Side-chain changes in a minibinder against a Crp/Fnr family regulator

An exposed stretch of beta strands and loops poses a mixed chemical problem. Its backbone groups need hydrogen bonds to replace those they make with water, while its nonpolar side chains need close cover and its charges need solvent or a partner. Here that surface belonged to a Crp/Fnr family transcriptional regulator from unclassified Bacteroidota, and the binder was a protein of 91 residues.

Target sequence: MSLFQSLTDGQLDKINESRFEIRFGAGETLIKQGGPLTHIACLTKGLVKIHIENHGGDCFIMSVVRPMTLIIGPGFLRDNRHHYTVTALTESSACFIQVESFKKVLEENSQFALDMIAFLNKKIIRHYQNIGNLAHKHMQGKLAETLIYLSEDVFQSQEFKSNLSRQDLAELTGLTKESVIRVLKEWKEEGIVDSNSDYFKILNKDSLLKIGRNG

Starting binder: GWTLISKNAQKSEEDNRLAANFIAEDPDGKYHNITIAAPPLSPENIAENEEFLERFEEIIDEFEERGVDPEVIEELRETLEEMREEVEEVR

Computed backbone of the complex, before any changes:
């Protein structure tokens, strides 16, 4: 994991000494919103979604993440509680590190602390994009930005198997499932995005980008 | 009663450790997360792995007292017995 590249061999050894792995089946919960934050997680295999539920029962998926990535929420060094839920989309594995051990390494290694700030800022930028899309974009723009995000940030490919249901896409975009289905059908007919089940192929990236920007 | 949302208890092939992660919802909708792990399973670490087994059994007993589904409790006890066998093979 590139984030850990700034650690000394001794610091890596200390983390690895107490680090342990847990496997999760598809649909299983790794981290639950509201629960106590006692460990930092690092996703090592599979695919997970990071999501929240408000008091009205509405669900929103903030991100989809692939290995290798650190899963560390804002409860760390604040209230020591989880502020989002992490759920496996496929069979997944995560390593867990005690929060005290992780904090100690941050205190001892200023370059690692700077790398961590940069990592967290990248997550903040994603959240700003989510806010802007929810507040200002119309239906096609929301879905276009989401497919661009999946293509460029998550899968790094214009052709990918997302492992996301239409309901998951609805929660990722803030749209209804019916709207997601309708827009994807239109884009298939127009030759912009080919889709079948959870498989996607971006056929006309320039059109999709324009829809995302203008929507 | 309490409901288990996540009940992952296993030996990791990568690090050769017994570990368990449980997430439970109580009747008030509050979440409880219990994560336990042992050092790598080896002759030098048998005592610590036995401590893990004792803690895991205590957690199962607590879940049973809190009204977790009996079928889930039976599954957890089977996993505990499999882990006991793993520790005995190293002894």
């Amino acid at each position: 994991m590139s984030l850990f590249q700034s650690l000394t061999d001794g610091q890596l050894d200390k983390i690895n000494e107490s680090r342990f792995e847990i496997r999760f089946g598809a649909g299983e919960t790794l981290i639950k919103q509201g629960g106590p934050l006692t460990h930092i997680a690092c996703l090592t295999k599979g695919l997970v979604k990071i999501h929240i539920e408000n008091h009205g029962g509405d669900c929103f998926i903030m991100s989809v993440v692939r290995p290798m990535t650190l899963i560390i929420g804002p409860g760390f060094l604040r209230d020591n509680r989880h502020h989002y839920t992490v759920t496996a989309l496929t069979e997944s594995s995560a390593c867990f590190i005690q929060v005290e051990s992780f904090k100690k390494v941050l205190e001892e290694n200023s370059q690692f602390a700077l790398d961590m700030i940069a990592f967290l800022n990248k997550k903040i930028i994603r959240h700003y994009q989510n806010i802007g899309n929810l507040a200002h974009k119309h239906m096609q723009g929301k879905l276009a930005e989401t497919l661009i995000y999946l293509s460029e940030d998550v899968f790094q490919s214009q052709e990918f198997k997302s492992n996301l249901s239409r309901q998951d896409l609805a929660e990722l975009t803030g749209l209804t499932k019916e709207s997601v289905i309708r827009v994807l059908k239109e884009w298939k007919e127009e030759g912009i995005v080919d889709s079948n089940s959870d498989y996607f192929k971006i056929l006309n990236k320039d059109s999709l980008l324009k829809i995302g920007r203008n929507g | 009663g309490w409901t288990l949302i996540s009940k992952n208890a296993q030996k990791s092939e990568e690090d050769n450790r017994l570990a368990a992660n449980f997430i439970a919802e109580d009747p008030d909708g509050k979440y409880h997360n219990i994560t336990i792990a042992a050092p790598p399973l080896s002759p030098e670490n048998i005592a610590e792995n036995e401590e893990f087994l004792e803690r895991f059994e205590e957690i199962i007993d607590e879940f049973e007292e809190r009204g977790v589904d009996p079928e889930v409790i039976e599954e957890l006890r089977e996993t505990l017995e499999e882990m006991r066998e793993e520790v005995e093979e190293v002894r």

The starting binder met the target with three strands and a loop. Its first strand made hydrogen bonds with target E21, R23, E28 and T29, while the other two lay over target F20, I31, K32, P36 and H39. Each round made one change to the parent sequence, meaning the best design up to that point. Every structure and every verdict on binding came from computation, not measurement.

Round 1. E14K reversed the charge of a binder loop glutamate that sat near the similarly charged target E21. The change did not move predicted binding, and the parent sequence stayed. The lysine only grazed target E21, so removing the apparent repulsion seemed to count for little.

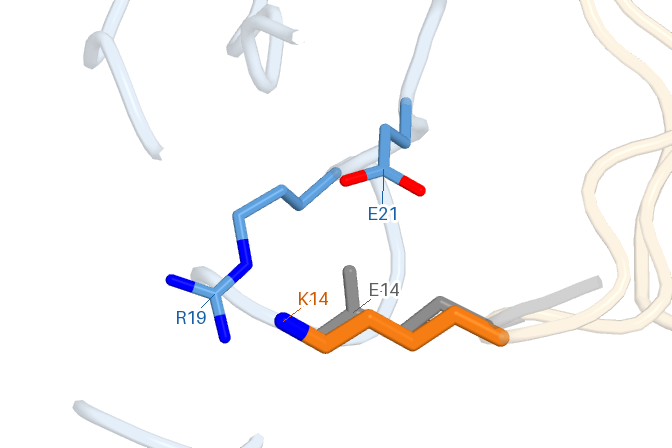
Binder change E14K near target R19 and E21, with the old side chain gray, the new one orange and target residues blue. Here and below, any dashes link polar atoms that lie close in one sampled model; the text counts only contacts that most of the models share.

Round 2. N8E replaced an asparagine in the binder's first strand that rested against target I22 and F24 and hydrogen bonded to target E28 and the R23 backbone. The binder bearing it was predicted to engage less tightly than the parent sequence. No reliable pose emerged, though an acid might be expected to repel target E28.

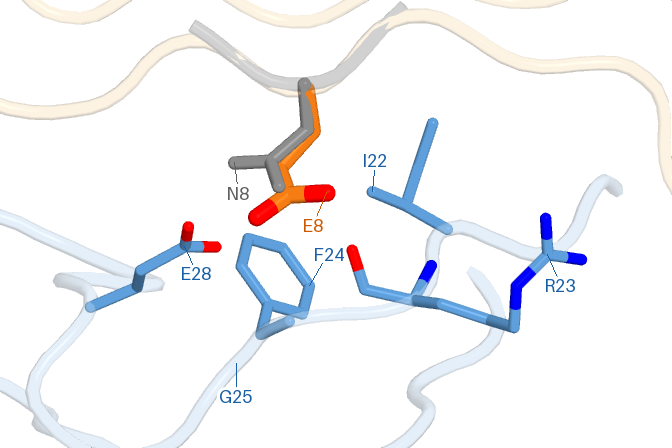
Binder change N8E, laid onto the earlier design's pose, near target I22, R23, F24 and E28.

Round 3. N8Y put an aromatic ring in place of the same asparagine, with its two hydrogen bonds. Predicted binding strength fell sharply, and N8 stayed. The pose was again uncertain, but the two replacements together suggested that this position needed a compact, neutral amide.

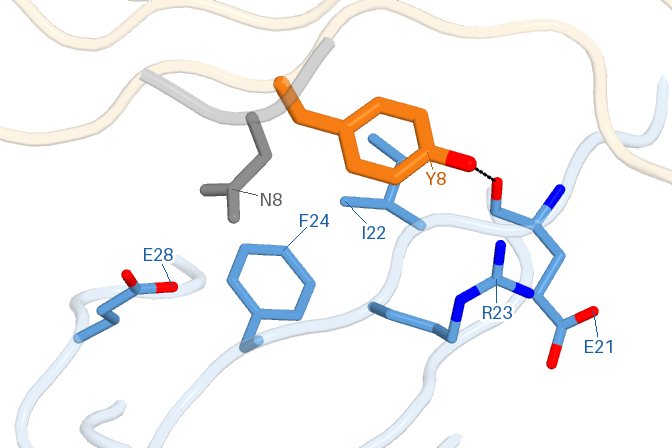
Binder change N8Y beside target I22, R23, F24 and E28.

Round 4. N33R lengthened a residue in the binder's third strand that touched target P36. It left predicted binding about where it was and was not kept. The arginine reached target F96 as well as P36, binder Y31 met target G34, and binder E14 formed a salt bridge with target K45. Added contacts evidently did not guarantee a gain.

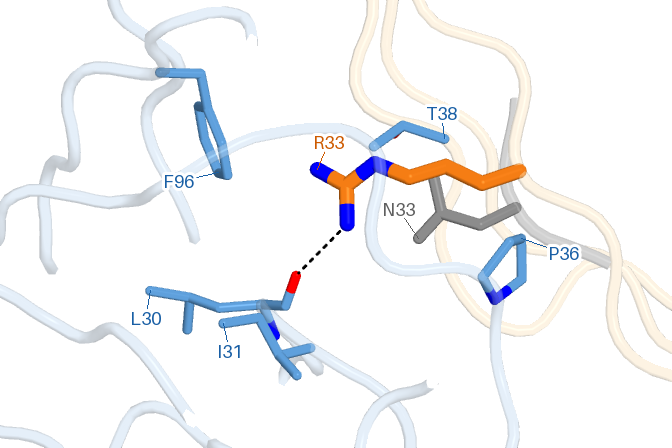
Binder change N33R near target P36, T38 and F96.

Round 5. I23W enlarged an isoleucine in the binder's second strand that lay against target I31 and K32. This binder was predicted to engage far more tightly and became the parent sequence. The tryptophan kept both contacts, spread onto target G35, P36 and H82, and hydrogen bonded to the backbone of target L30. An indole offers a broad face and an NH donor, and both probably suited this target loop. The salt bridge from binder E14 also appeared, but it had brought no evident benefit in round 4.

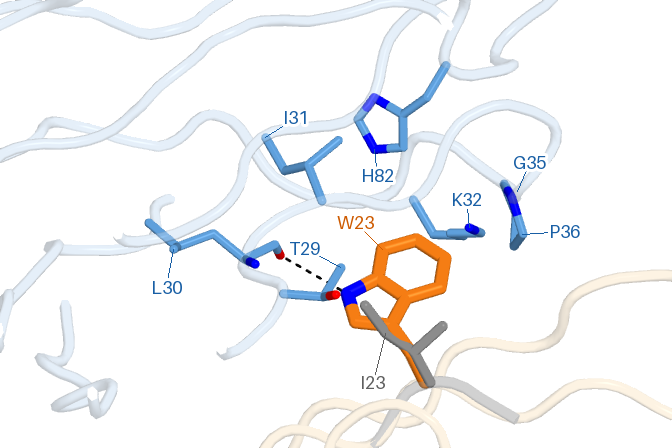
Binder change I23W among target L30, I31, K32, G35, P36 and H82.

Round 6. N21L exchanged a second-strand binder asparagine, which touched target I22, for a nonpolar residue of similar size. Computed binding strength grew, and the change was carried forward alongside W23. The leucine contacted target I22, F24 and F96, a hydrophobic cluster that probably accepted hydrocarbon more readily than an amide, which is costly to strip of water.

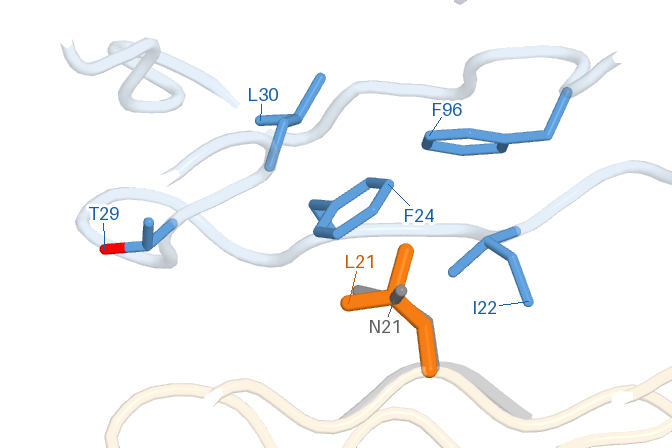
Binder change N21L near target I22, F24 and F96.

Round 7. A37M extended a third-strand binder alanine that sat against target F20. The change greatly impaired predicted binding and was dropped. The methionine still touched target F20 and also reached S18, so the contacts alone did not explain the loss. Possibly the longer side chain hindered the strand's close approach.

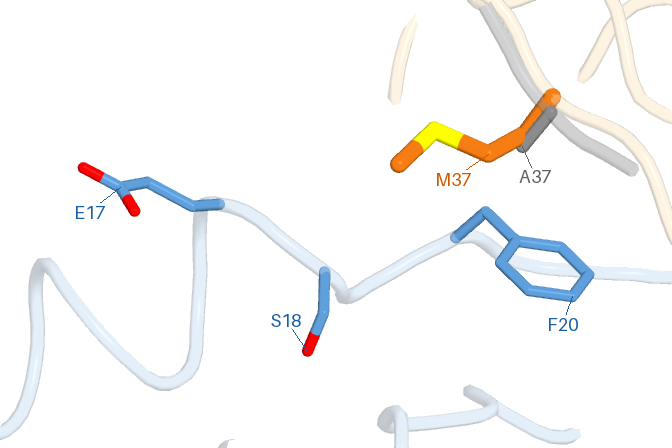
Binder change A37M beside target E17, S18 and F20.

Round 8. Q10F replaced a first-strand binder glutamine that lay along target I22 and R23 and hydrogen bonded to the R23 backbone. The variant was modelled as holding less tightly than the parent sequence. Its ring touched target E21, I22 and R23 but could not supply that bond. Binder K11 also lost its backbone bond to target R23, and binder I5 and A19 lost their packing, suggesting that the fit had loosened more widely.

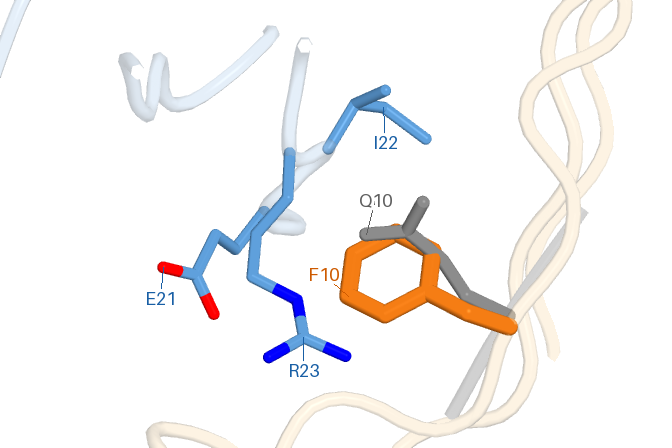
Binder change Q10F beside target E21, I22 and R23.

Round 9. L21A trimmed the binder leucine that spanned target I22, F24 and F96. Predicted binding strength shrank greatly, so L21 remained. The alanine reached only target I22, while binder I5 and K11 lost their contacts with target T29 and R23, respectively. Read with round 6, this implied that the side chain needed enough bulk to cover the cluster as well as nonpolar character.

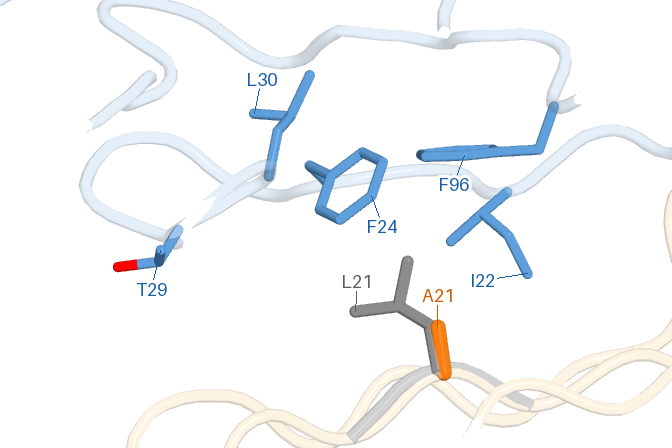
Binder change L21A near target I22, F24 and F96.

Round 10. K11R swapped basic residues at a first-strand binder position whose backbone hydrogen bonded to target R23. The swap made no real difference to predicted binding and was not adopted. The arginine kept the same bond, as might be expected of a contact made through the main chain.

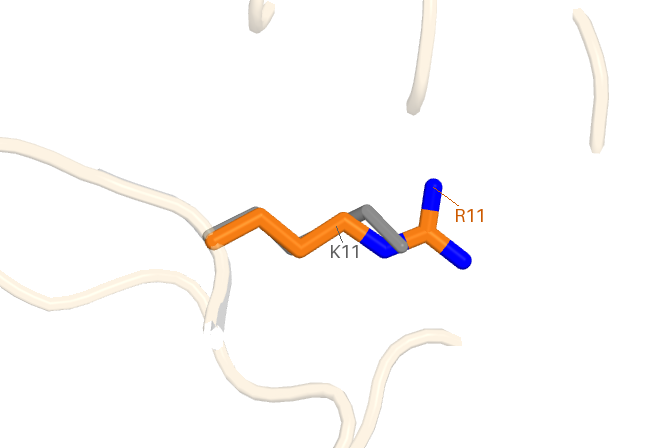
Binder change K11R, with no target residue close enough to be drawn.

Round 11. W23I restored the original isoleucine where the binder's tryptophan bonded to target L30 and covered the neighboring loop. This binder was predicted to engage less tightly than the parent sequence, which kept W23. The isoleucine touched only target I31 and K32, and binder N33 traded a hydrogen bond with target T38 for one with the P36 backbone. The indole's reach apparently still mattered with binder L21 in place.

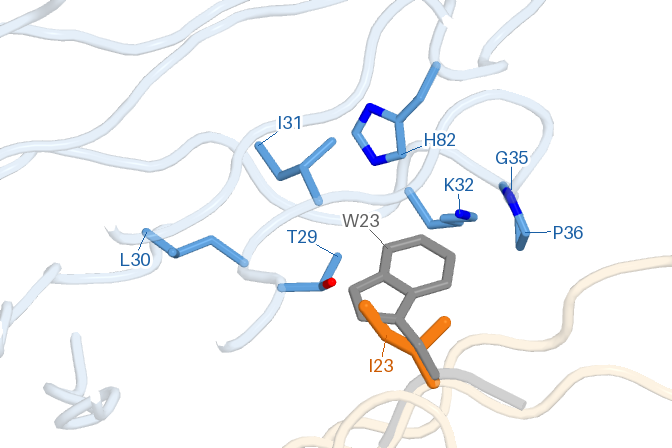
Binder change W23I among target L30, I31, K32, G35, P36 and H82.

Round 12. Q10D put a short acid in place of the binder glutamine that touched target I22 and bonded to the R23 backbone. Computed binding strength dropped steeply, and Q10 stayed. There was no dependable pose to interpret. Aspartate and phenylalanine both lack glutamine's amide donor, however, which may explain why neither could stand in for it.

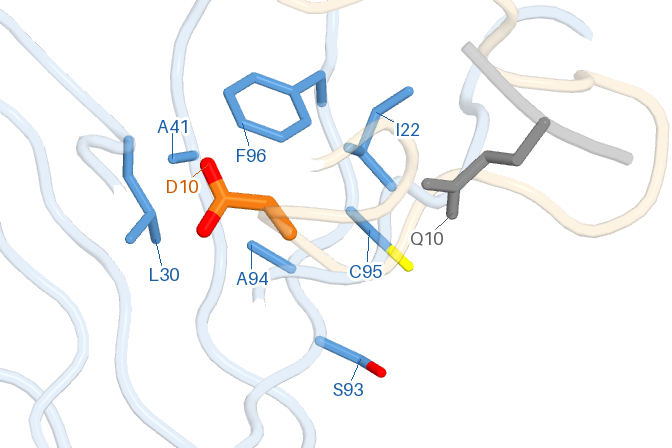
Binder change Q10D, laid onto the earlier design's pose, with target residues including I22, L30 and F96.

Round 13. I36Y altered a third-strand binder isoleucine that had no consistent contact with the target. The change improved predicted binding and joined L21 and W23 in the parent sequence. The tyrosine only brushed target F20, while binder Y31 gained contact with target G34. These small differences did not clearly explain the gain, which may have been indirect.

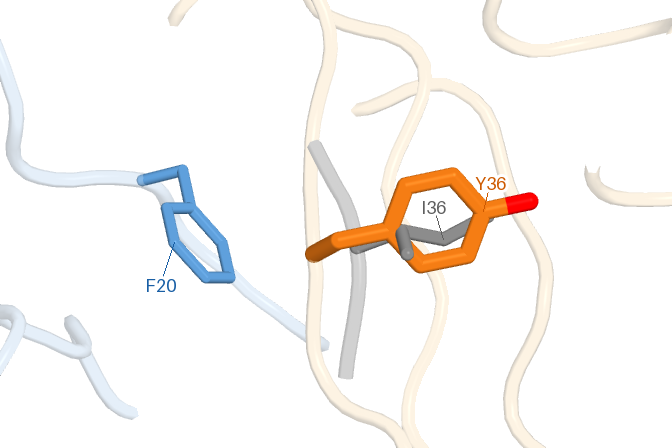
Binder change I36Y near target F20.

Round 14. T35W placed a large ring where a third-strand binder threonine met target F20 and H39. The resulting binder was predicted to hold far less tightly than the parent sequence and was set aside. The tryptophan kept both partners and added target Q98. Despite other new contacts, binder L21 lost target F24 and binder N33 lost target P36, so the bulk probably disturbed the neighboring fit.

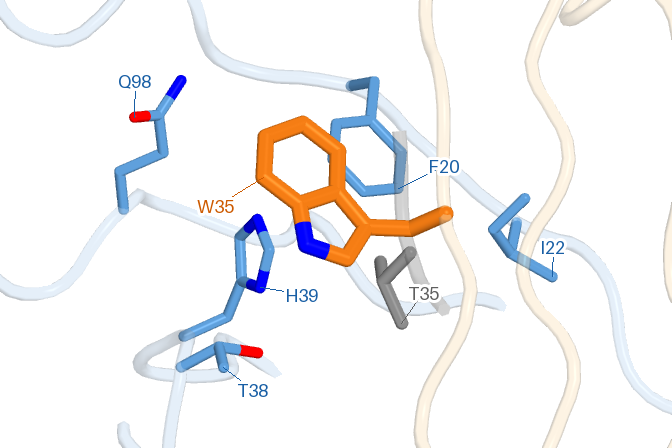
Binder change T35W beside target F20, H39 and Q98.

Round 15. E14R reversed the charge of the binder loop glutamate, which by then touched target E21 and formed a salt bridge with target K45. Predicted binding strength persisted, and the parent sequence was unchanged. The arginine paired with target E21 instead but came near the positive target R19, plausibly an even trade.

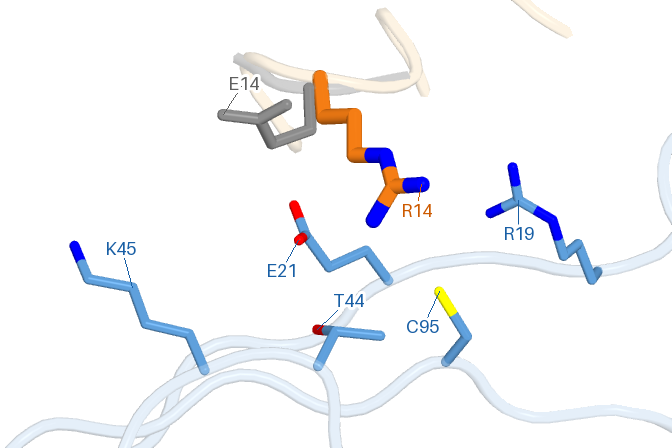
Binder change E14R near target R19, E21 and K45.

Round 16. W23L substituted leucine for the binder tryptophan that bonded to target L30 and touched target I31, K32, G35, P36 and H82. It weakened predicted binding and was not kept. The leucine met only target T29 and I31, although binder N33 gained a bond to the target P36 backbone. Like isoleucine, it seemed unable to match the indole's area and hydrogen bond.

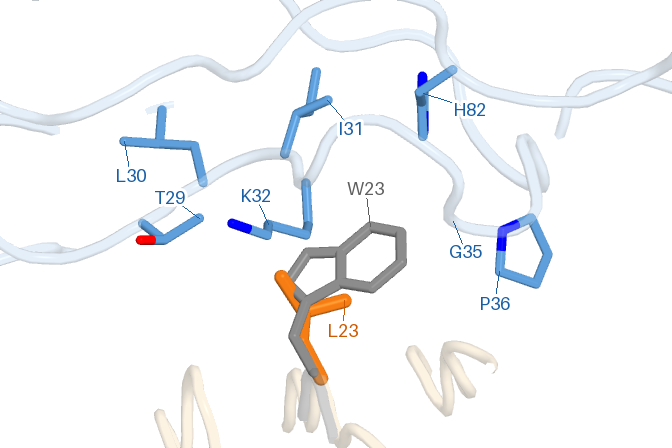
Binder change W23L among target T29, L30, I31, P36 and H82.

Round 17. D15V replaced a binder loop aspartate that hydrogen bonded to the backbone of target E21. The variant was computed to engage less tightly than the parent sequence, so D15 stayed. The valine leaned on target F20 without making that bond, binder R17 lost its own contact with target F20, and binder S12 and E14 rearranged their contacts. The new packing probably failed to repay the disturbed polar network.

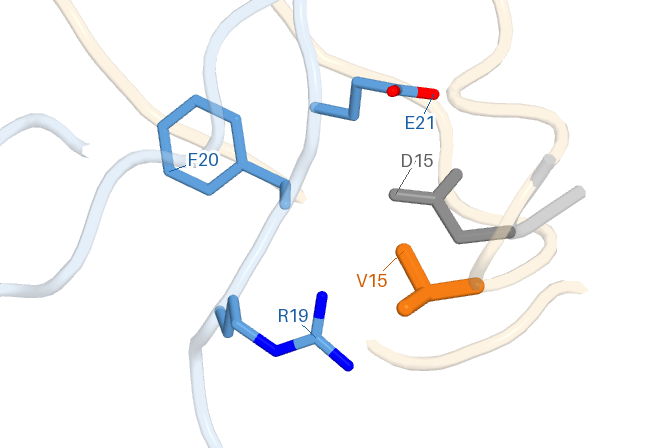
Binder change D15V beside target R19, F20 and E21.

Round 18. E14Q neutralized the binder glutamate that touched target E21 and paired with target K45. Modelled binding strength held steady, and E14 was retained. The glutamine still touched target E21 but made no salt bridge. With acidic, basic and neutral residues faring alike, charge here appeared to matter little.

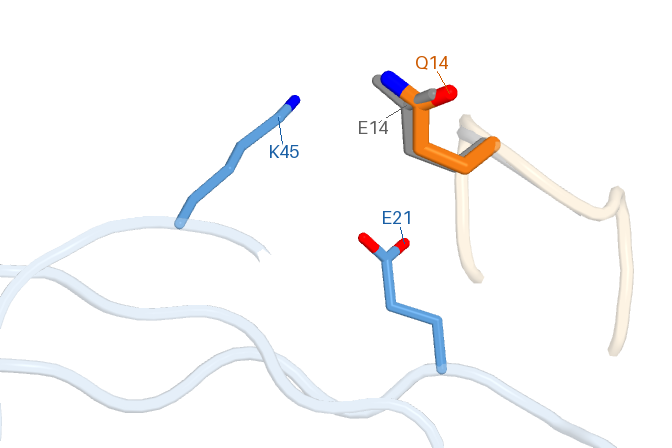
Binder change E14Q near target E21 and K45.

The best design was the parent sequence established in round 13. It carried N21L, I23W and I36Y, had a confidently modelled interface, and was predicted to bind far better than the starting binder.

Final binder: GWTLISKNAQKSEEDNRLAALFWAEDPDGKYHNITYAAPPLSPENIAENEEFLERFEEIIDEFEERGVDPEVIEELRETLEEMREEVEEVR

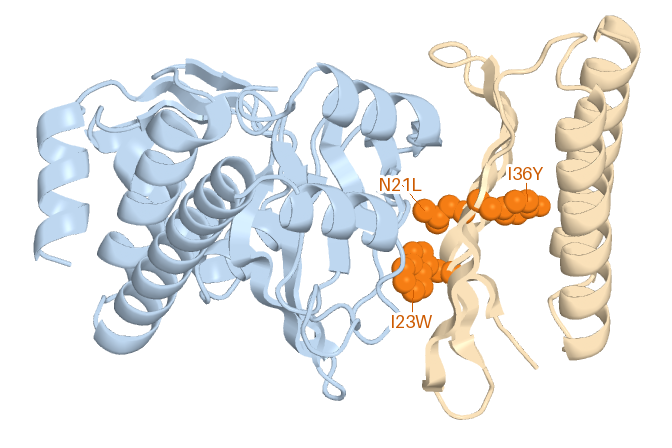
The final complex, with the target pale blue, the binder pale orange and the side chains that differ from the start as orange spheres.

For this target, the predictions favored two anchors on the binder's second strand. One was tryptophan at position 23, covering the target loop from I31 to P36 and bonding to the target L30 backbone. The other was leucine at position 21, spanning target I22, F24 and F96. Smaller side chains fared worse at both. Tyrosine was also favored at binder position 36, for reasons that remained unclear.

Around those anchors, the predictions favored keeping binder N8, Q10 and D15, polar residues that hydrogen bonded to the target backbone at R23 and E21, and keeping the small binder T35 and A37 against target F20. They disfavored acids or aromatic rings at binder positions 8 and 10, valine at 15, and added bulk at 35 or 37. The replacements tried at binder positions 11, 14 and 33 were tolerated without benefit, suggesting that close fit and backbone hydrogen bonds counted for more here than surface charge pairing.